A nanobody against sigma-24, one edit after another

A histidine sits at the end of a helical stretch of RNA polymerase subunit sigma-24 from Methylocystaceae, offering a binder a ring that can both stack and form hydrogen bonds. Around it, the site mixes small and oily side chains with glutamines and acidic residues. The binder here was a 126-residue nanobody, and a script chose its edits. All structures and binding effects described here were computed, not measured in a laboratory.

The target sequence: MGKPDDFAETLERLTPGLRRYARALLAGADNERADELAQTALQTTADEAHGETSALDPRVDLYIALTNAAQRLLRAAPAHRPSLRQPAIMHRLADLALEERETLLLVALEGFTYDEVARITRTDRPVVMMRLMRARSALTALDRRPTPDAGRRPGPHLRLVK

The starting nanobody: QVQLQESGGGLVQAGGSLTLSCAVSGLNISDYTIGWFRQAPGKEREFVAAILVRLGITYYTDSVKGRFTISRDNAKNTVFLQMNSLKPEDTAVYYCAALTSSRWRSYFRPEKYDYWGQGTQVTVSS

Co-folded model of the target and the binder:
């Protein structure tokens, strides 16, 4: 074996981003659980690679495994609220529906394309765009004051980014 | 020069627990899959558990799932097998072994492992 930048090294390089995503999905409320999700995703991805003999897109596959594990965990045992020491963004993330939170984080934090997010969340591109719009709208509504003539923007204009 | 040394075996009553250790010198376990195998009298050596050390990915044979836990301590270059709820059928000599991590898919095949310990006896009485 002359190629040590193989599967195990690839997953190791991806682990910091995976942990960041897991911690953000739990809104910083339980970093121990988030690290367990990341470990579960590593285990699942390795098991699938072992059984299939092909590794198509390890980053996307890894984030699929994490997103699925997080959905199962949070539906069985919802996460605690972030502590008061956590930044305001973590409290706002905790208020989002899980699918919207996943979509926002995968695009804005992890830098996936809309097509990649569609694969990770097992949907299609229009649903991704709808969830992202809803996530941004929900975050803007949480910040919004009742002053109608000066609405702070929903999602930045550069998005179009997008 | 590579040496794997098992310890922690002994006699224990059914339902009890033991922790086996595999102290490794001459290689960095982070570059390896470390496996535990066992051999009962008159039987072939069989796979028990393995850990791909760098990632902490673990595998277990079905008869030990939920009872045994494999773990590592990279600073001590050591792998552990925590054995709970022991049964008389777990009676065997337990061996640790090292497989280069690039061949991790062969974790259950003893003939693929490059380095072996001398073994430690585990005896579970009724």
């Amino acid at each position: 074996m002359g190629k040590p930048d193989d599967f195990a090294e690839t997953l190791e390089r991806l682990t910091p981003g995976l942990r960041r995503y897991a911690r953000a999905l739990l809104a910083g409320a339980d970093n121990e659980r988030a690290d367990e999700l990341a470990q579960t995703a590593l285990q699942t991805t390795a098991d699938e690679a072992h059984g299939e003999t092909s590794a198509l897109d390890p980053r996307v596959d890894l984030y699929i495994a994490l997103t699925n594990a997080a959905q199962r965990l949070l539906r069985a045992a919802p996460a605690h609220r972030p502590s008061l020491r956590q930044p305001a963004i973590m409290h706002r993330l905790a208020d989002l529906a899980l699918e919207e939170r996943e979509t926002l984080l995968l695009v804005a934090l992890e830098g996936f394309t809309y097509d990649e997010v569609a694969r990770i969340t097992r949907t299609d591109r229009p649903v991704v765009m709808m969830r992202l719009m809803r996530a941004r709208s929900a975050l803007t509504a949480l910040d919004r004051r009742p002053t109608p003539d000066a609405g702070r923007r929903p999602g930045p204009h550069l998005r179009l980014v997008k | 020069q590579v040496q794997l040394q098992e310890s922690g075996g002994g006699l224990v009553q059914a339902g009890g627990s033991l922790t086996l250790s595999c102290a490794v010198s001459g290689l960095n376990i982070s570059d390896y899959t470390i496996g535990w195998f066992r051999q009962a009298p008159g039987k072939e050596r069989e796979f028990v558990a393995a850990i791909l050390v760098r990632l902490g990915i673990t595998y277990y044979t079905d008869s030990v799932k939920g009872r045994f836990t494999i773990s590592r301590d990279n600073a001590k270059n050591t792998v552990f097998l925590q054995m709970n709820s022991l049964k008389p059928e777990d009676t065997a000599v337990y061996y640790c072994a090292a497989l280069t991590s690039s061949r991790w898919r062969s974790y259950f095949r003893p003939e693929k492992y490059d380095y072996w310990g001398q073994g430690t006896q585990v005896t579970v009485s009724s």

Residues are numbered sequentially along each chain, without an antibody numbering scheme. At the start, the nanobody's CDR2 loop ran across the target's helices, from Arg54 on target Glu12 to Tyr59 on target Asp47. In CDR3, Trp104, Arg105 and Tyr107 gathered around that histidine, His50. Each step was compared with the best design so far, the current lead.

The first edit was L55S, which on this prediction would make binding much weaker. The binder's Leu55, in CDR2, had rested against target Ala8, Leu11 and Glu12, while its backbone hydrogen-bonded to Gln39. With serine, the nanobody could not be placed reliably. A short, polar side chain probably left that largely nonpolar patch uncovered.

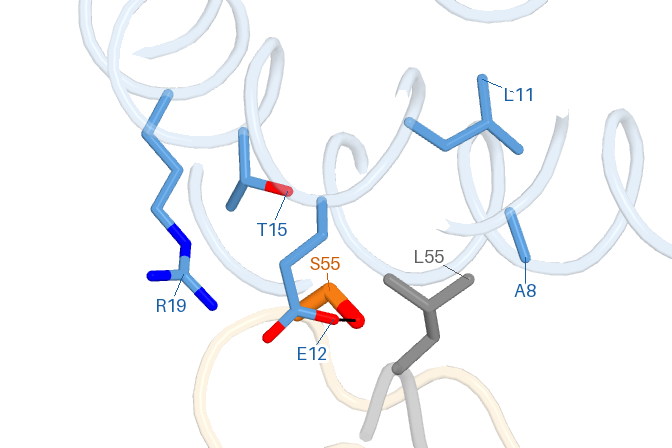
L55S near target Ala8, Leu11 and Glu12, with the old side chain in gray, the new one in orange and target residues in blue. In every panel, a dashed line is a polar contact in that particular model; the text goes by what most predictions agree on, which may be fewer bonds.

With I57W, the binder was expected to bind far less tightly. Its Ile57, also in CDR2, had nestled against target Leu42, Gln43 and Ala46, and the tryptophan version found no dependable position. Both side chains are hydrophobic, so the likely trouble was the bulk of the double ring.

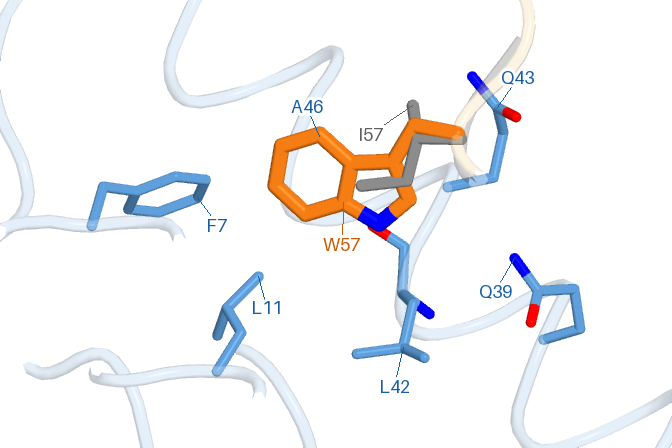
I57W laid onto the earlier pose, near target Leu42, Gln43 and Ala46.

Following L55K, predicted binding was sharply reduced. Lysine might seem a natural partner for target Glu12, but no trustworthy complex emerged. It also brought a charge to where leucine had covered target Ala8 and Leu11, which may have cost more than any attraction repaid.

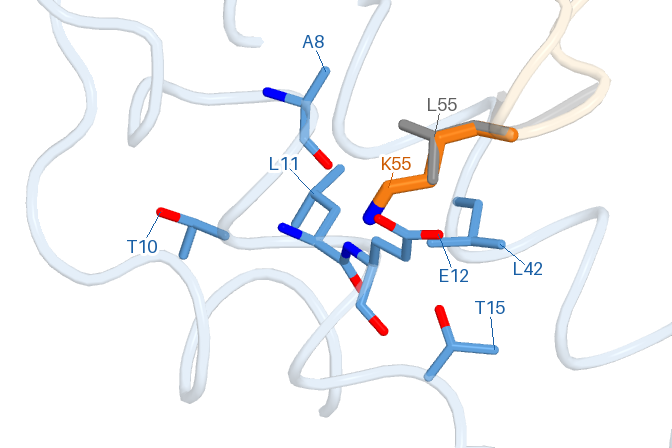
L55K laid onto the earlier pose, near target Ala8, Leu11 and Glu12.

Then came L55P. It badly hurt predicted binding and left the docking uncertain. Proline lacks leucine's reach toward target Leu11, and it constrains the backbone just where the binder hydrogen-bonded to target Gln39. Either could have mattered, though all three replacements shared the loss of leucine's branched, oily side chain.

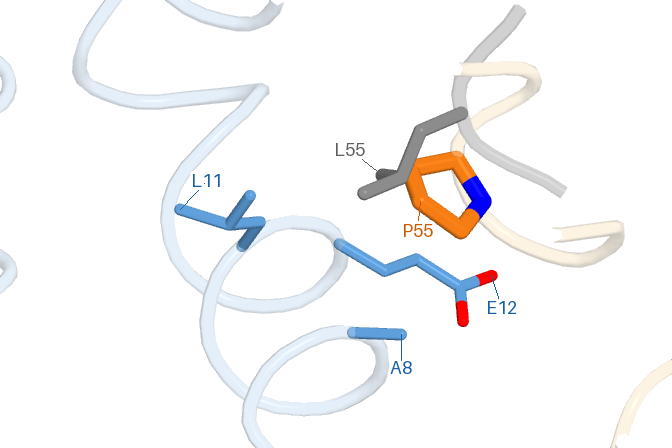
L55P beside target Ala8, Leu11 and Glu12.

Our model suggested that R105T, in CDR3, greatly hindered recognition of the target. The binder's Arg105 had lain against target His50 and hydrogen-bonded to it through the backbone. Threonine left no clear binding mode. Its short side chain, branched close to the backbone, perhaps could not reproduce either arginine's contact or the local loop shape.

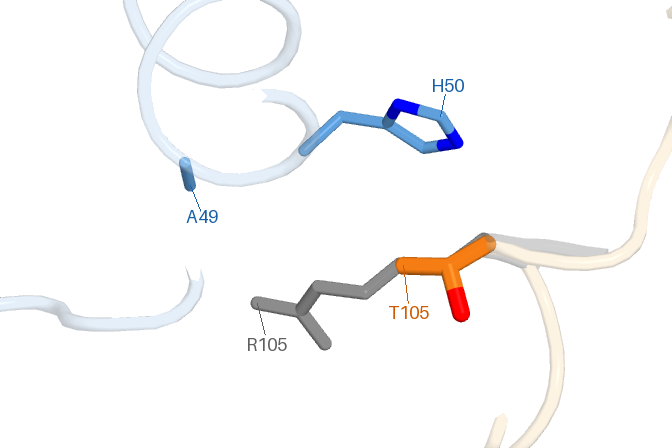
R105T laid onto the earlier pose, near target Ala49 and His50.

For S102G, the direction of predicted binding was downward. The binder's Ser102, in CDR3, had only grazed target Asp6, yet the glycine version could not be docked with any certainty. So faint a contact hardly explains the result, although glycine may have loosened the loop. The starting design remained the current lead.

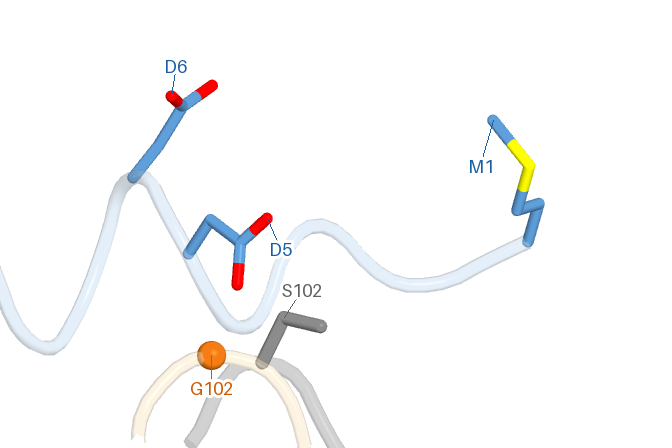
S102G near target Met1, Asp5 and Asp6.

On this prediction, S106L would make binding stronger. Neither serine nor leucine at this CDR3 position kept in consistent touch with the target, so the contacts offered no explanation. An effect on the loop's own shape was one possibility. The edit was carried into the current lead.

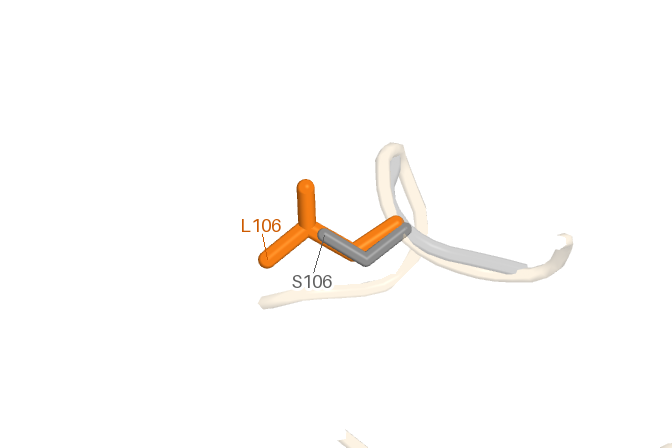
S106L, with no target residue close enough to be drawn.

With I57T, the binder was expected to bind much less tightly, and its placement became unreliable. Threonine is branched like isoleucine, but it is smaller and carries a hydroxyl. That polar group was probably a poor match for the surface isoleucine had covered on target Leu42, Gln43 and Ala46.

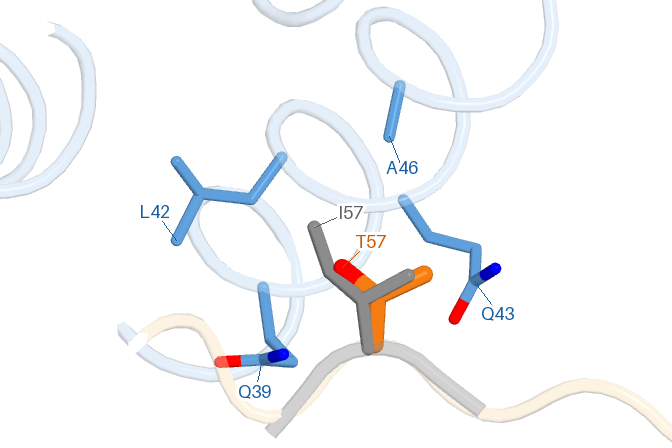
I57T laid onto the earlier pose, near target Leu42, Gln43 and Ala46.

Following I57D and R105Y together, predicted binding was greatly reduced, with no convincing arrangement of the two proteins. Aspartate brought a charge to the binder position that had covered target Leu42 and Ala46. Tyrosine replaced an arginine that, in the current lead, only brushed target Ala49, His50 and Glu52. The buried charge was a plausible culprit, but the two edits could not be separated.

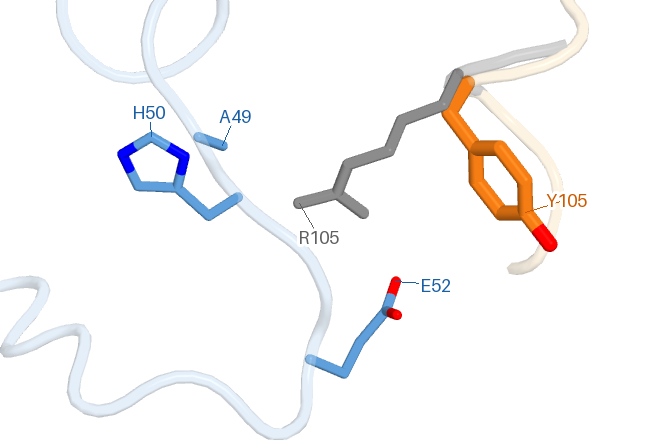
R105Y laid onto the earlier pose, near target Ala49, His50 and Glu52.

The next step paired Y107F with F108L in CDR3. Together they helped predicted binding. The binder's Tyr107 had no lasting target contact in the current lead, whereas Phe107 settled against target His50, a reasonable partner for an aromatic ring. Position 108 made no sustained contact as either phenylalanine or leucine. Neither edit could take the credit alone, and both were kept.

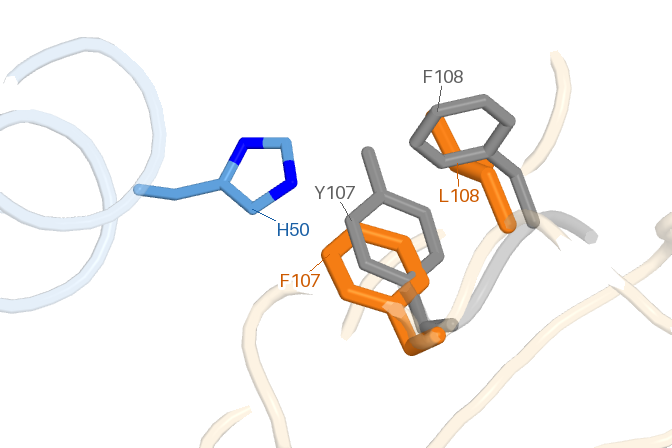
Y107F and F108L, shown with target His50.

Our model suggested that I57V greatly enhanced recognition of the target. The binder's Val57 touched the same target residues as isoleucine had, Leu42, Gln43 and Ala46, so the gain did not come from new partners. Being one carbon smaller, it may have let CDR2 sit more snugly. Valine is also nearly the shape of threonine, which suggested that nonpolar character mattered alongside size. Val57 joined the current lead.

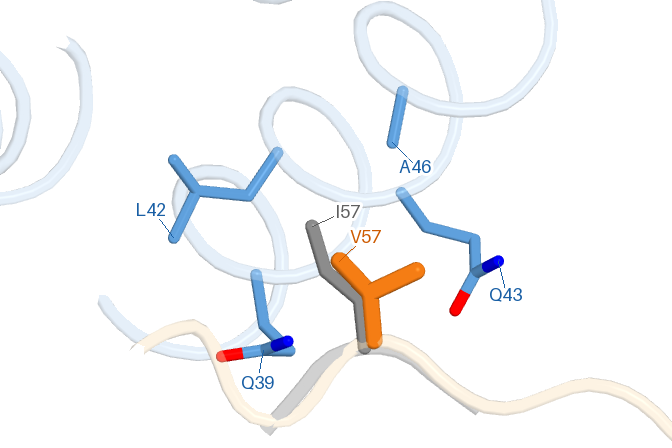
I57V against target Leu42, Gln43 and Ala46.

For V57F, predicted binding headed steeply downward. Valine's fit against target Leu42, Gln43 and Ala46 gave way to a complex too uncertain to interpret. Together with the tryptophan result, this pointed to a spot with too little room for an aromatic ring.

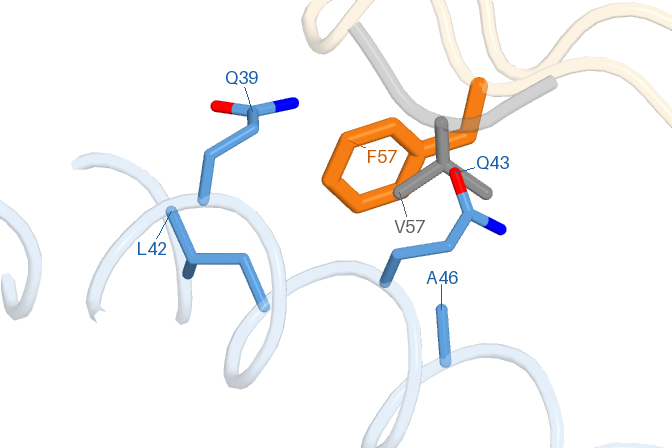
V57F near target Leu42, Gln43 and Ala46.

On this prediction, R54K would make binding far weaker. The binder's Arg54 had lain along target Ala8, Glu9 and Glu12 and formed a salt bridge with Glu12, and lysine did all the same things. The binder's Asp31, in CDR1, even lost its proximity to the like-charged target Glu9. The contacts therefore did not explain the drop, though arginine's broad, flat tip may engage glutamate better than a single amine does.

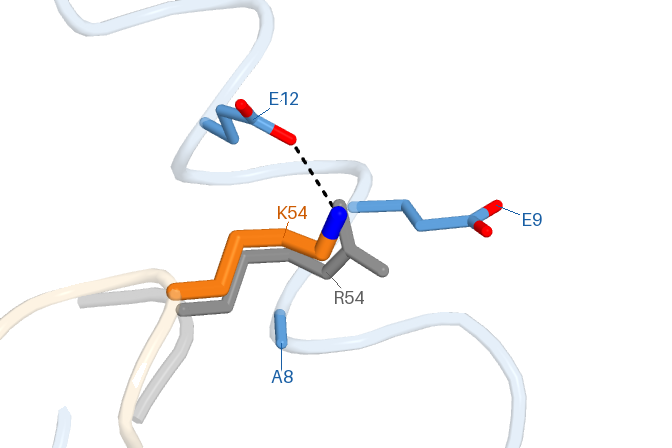
R54K beside target Ala8, Glu9 and Glu12.

With Y59R, the binder was expected to bind much less tightly. Tyrosine's hydrogen bond to target Asp47 became a salt bridge, an attractive trade on paper. But the binder's Trp104 lost contact with target Ala49 and His50, and its Arg105 lost the backbone hydrogen bond to His50. The new charge pair in CDR2 seemed to come at the expense of CDR3's hold.

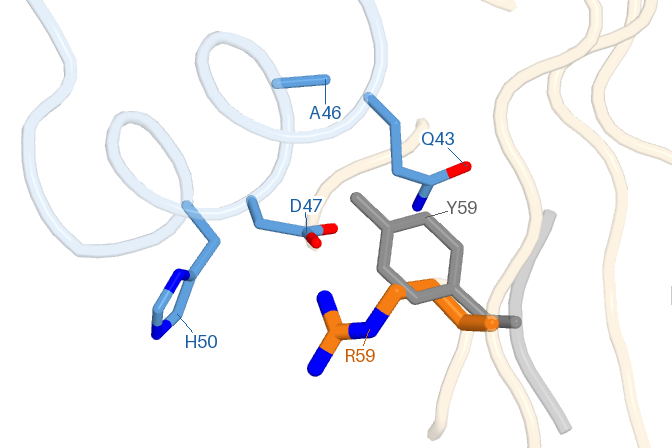
Y59R near target Gln43, Ala46, Asp47 and His50.

Following L52Y, in CDR2, modelled binding was strongly reduced. Tyrosine kept leucine's contact with target Ala8 and added a hydrogen bond to Glu12, but the nanobody shifted. Its Trp104 now reached target Ala8, its Arg54 came away from Ala8 and Glu9, and its Asp31 left Glu9. The larger ring probably disturbed the fit more than its hydrogen bond could make up for.

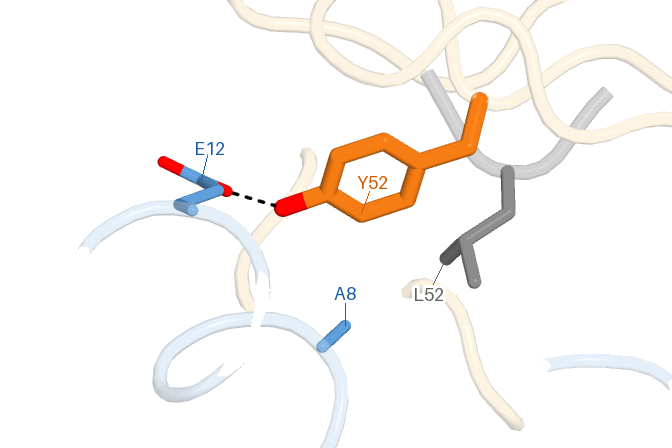
L52Y beside target Ala8 and Glu12.

Another step tried R54Y. It severely hurt predicted binding. Tyrosine still leaned on target Glu12, but the salt bridge was gone, as were the contacts with Ala8 and Glu9. The binder moved, separating its Leu52 from target Ala8, its Arg105 from its resting place on His50, and its Asp31 from Glu9. Since lysine had also fared poorly, this position appeared to need arginine's shape as well as its charge.

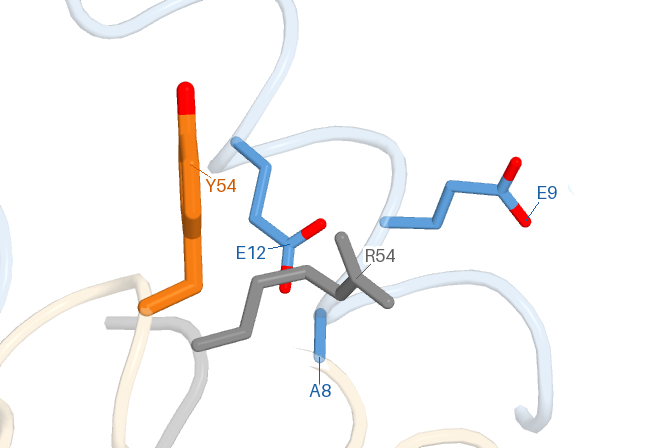
R54Y near target Ala8, Glu9 and Glu12.

Our model suggested that S102R and F107Y, made together, left recognition of the target about the same. The binder's Arg102 made fuller contact with target Asp6 than serine had, and its Tyr107 lay against target His50 as phenylalanine had. Both edits may have been neutral, or their effects may have cancelled. The current lead stayed as it was.

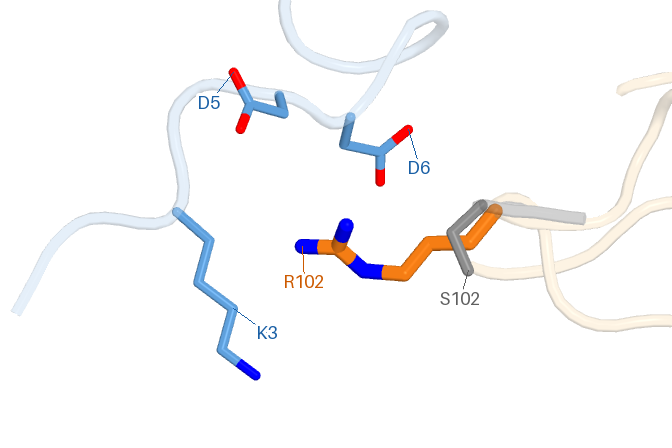
S102R near target Lys3, Asp5 and Asp6.

For F107R, the predicted direction was sharply downward. Arginine gave up the ring contact with target His50 and hydrogen-bonded to the backbone of target Asp47 and Ala49. Elsewhere, the binder's Leu52 met target Phe7, its Ser102 pressed on Asp6 and its Trp104 bonded to the backbone of Ala46. Its Arg54, however, lost Ala8 and Glu9, and its Asp31 left Glu9. The new contacts apparently could not replace the aromatic ring and arginine's seat on the helix.

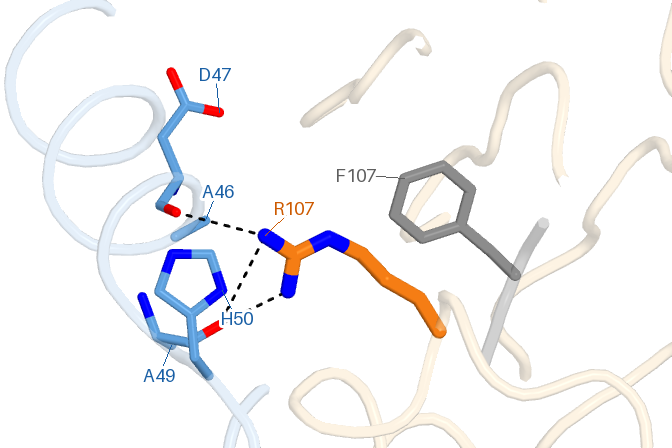
F107R near target Ala46, Asp47, Ala49 and His50.

The best design overall carried I57V, S106L, Y107F and F108L. It was predicted to bind far better than the starting nanobody, and its interface was modelled with confidence.

Its sequence: QVQLQESGGGLVQAGGSLTLSCAVSGLNISDYTIGWFRQAPGKEREFVAAILVRLGVTYYTDSVKGRFTISRDNAKNTVFLQMNSLKPEDTAVYYCAALTSSRWRLFLRPEKYDYWGQGTQVTVSS

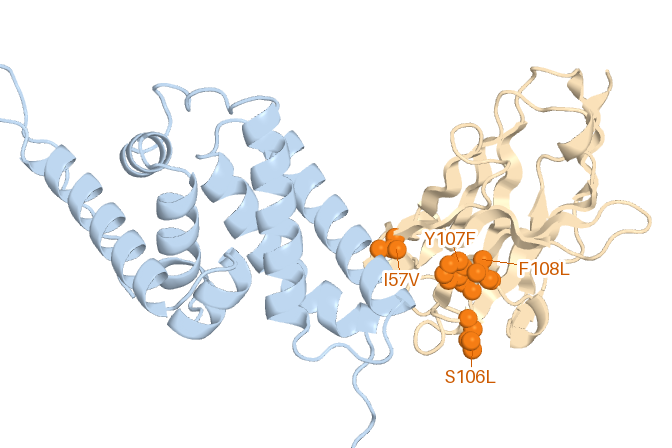
The final complex, with the target in pale blue, the binder in pale orange and side chains that differ from the start as orange spheres.

The predictions favored a binder whose CDR2 fitted closely against the target's helices. That meant leucine at 55 over target Ala8 and Leu11, and a small, nonpolar valine at 57 against Leu42, Gln43 and Ala46. Around them, they favored Leu52 on target Ala8, Arg54 paired with Glu12, and Tyr59 hydrogen-bonded to Asp47. Backbone hydrogen bonds from binder positions 55 and 56 to target Gln39, and from 58 to Gln43, completed the strip.

In CDR3, the predictions favored Arg105 and an aromatic ring at 107 against target His50. The binder's Trp104 spanned target Phe7, Ala46, Ala49 and His50, though it was never varied. Leucine at 106 helped without a steady contact, and leucine at 108 was only tested in a pair. The predictions argued against polar residues or proline at 55, polar or bulky residues at 57, glycine at 102, and any new hydrogen bond or salt bridge that cost the binder its fit elsewhere.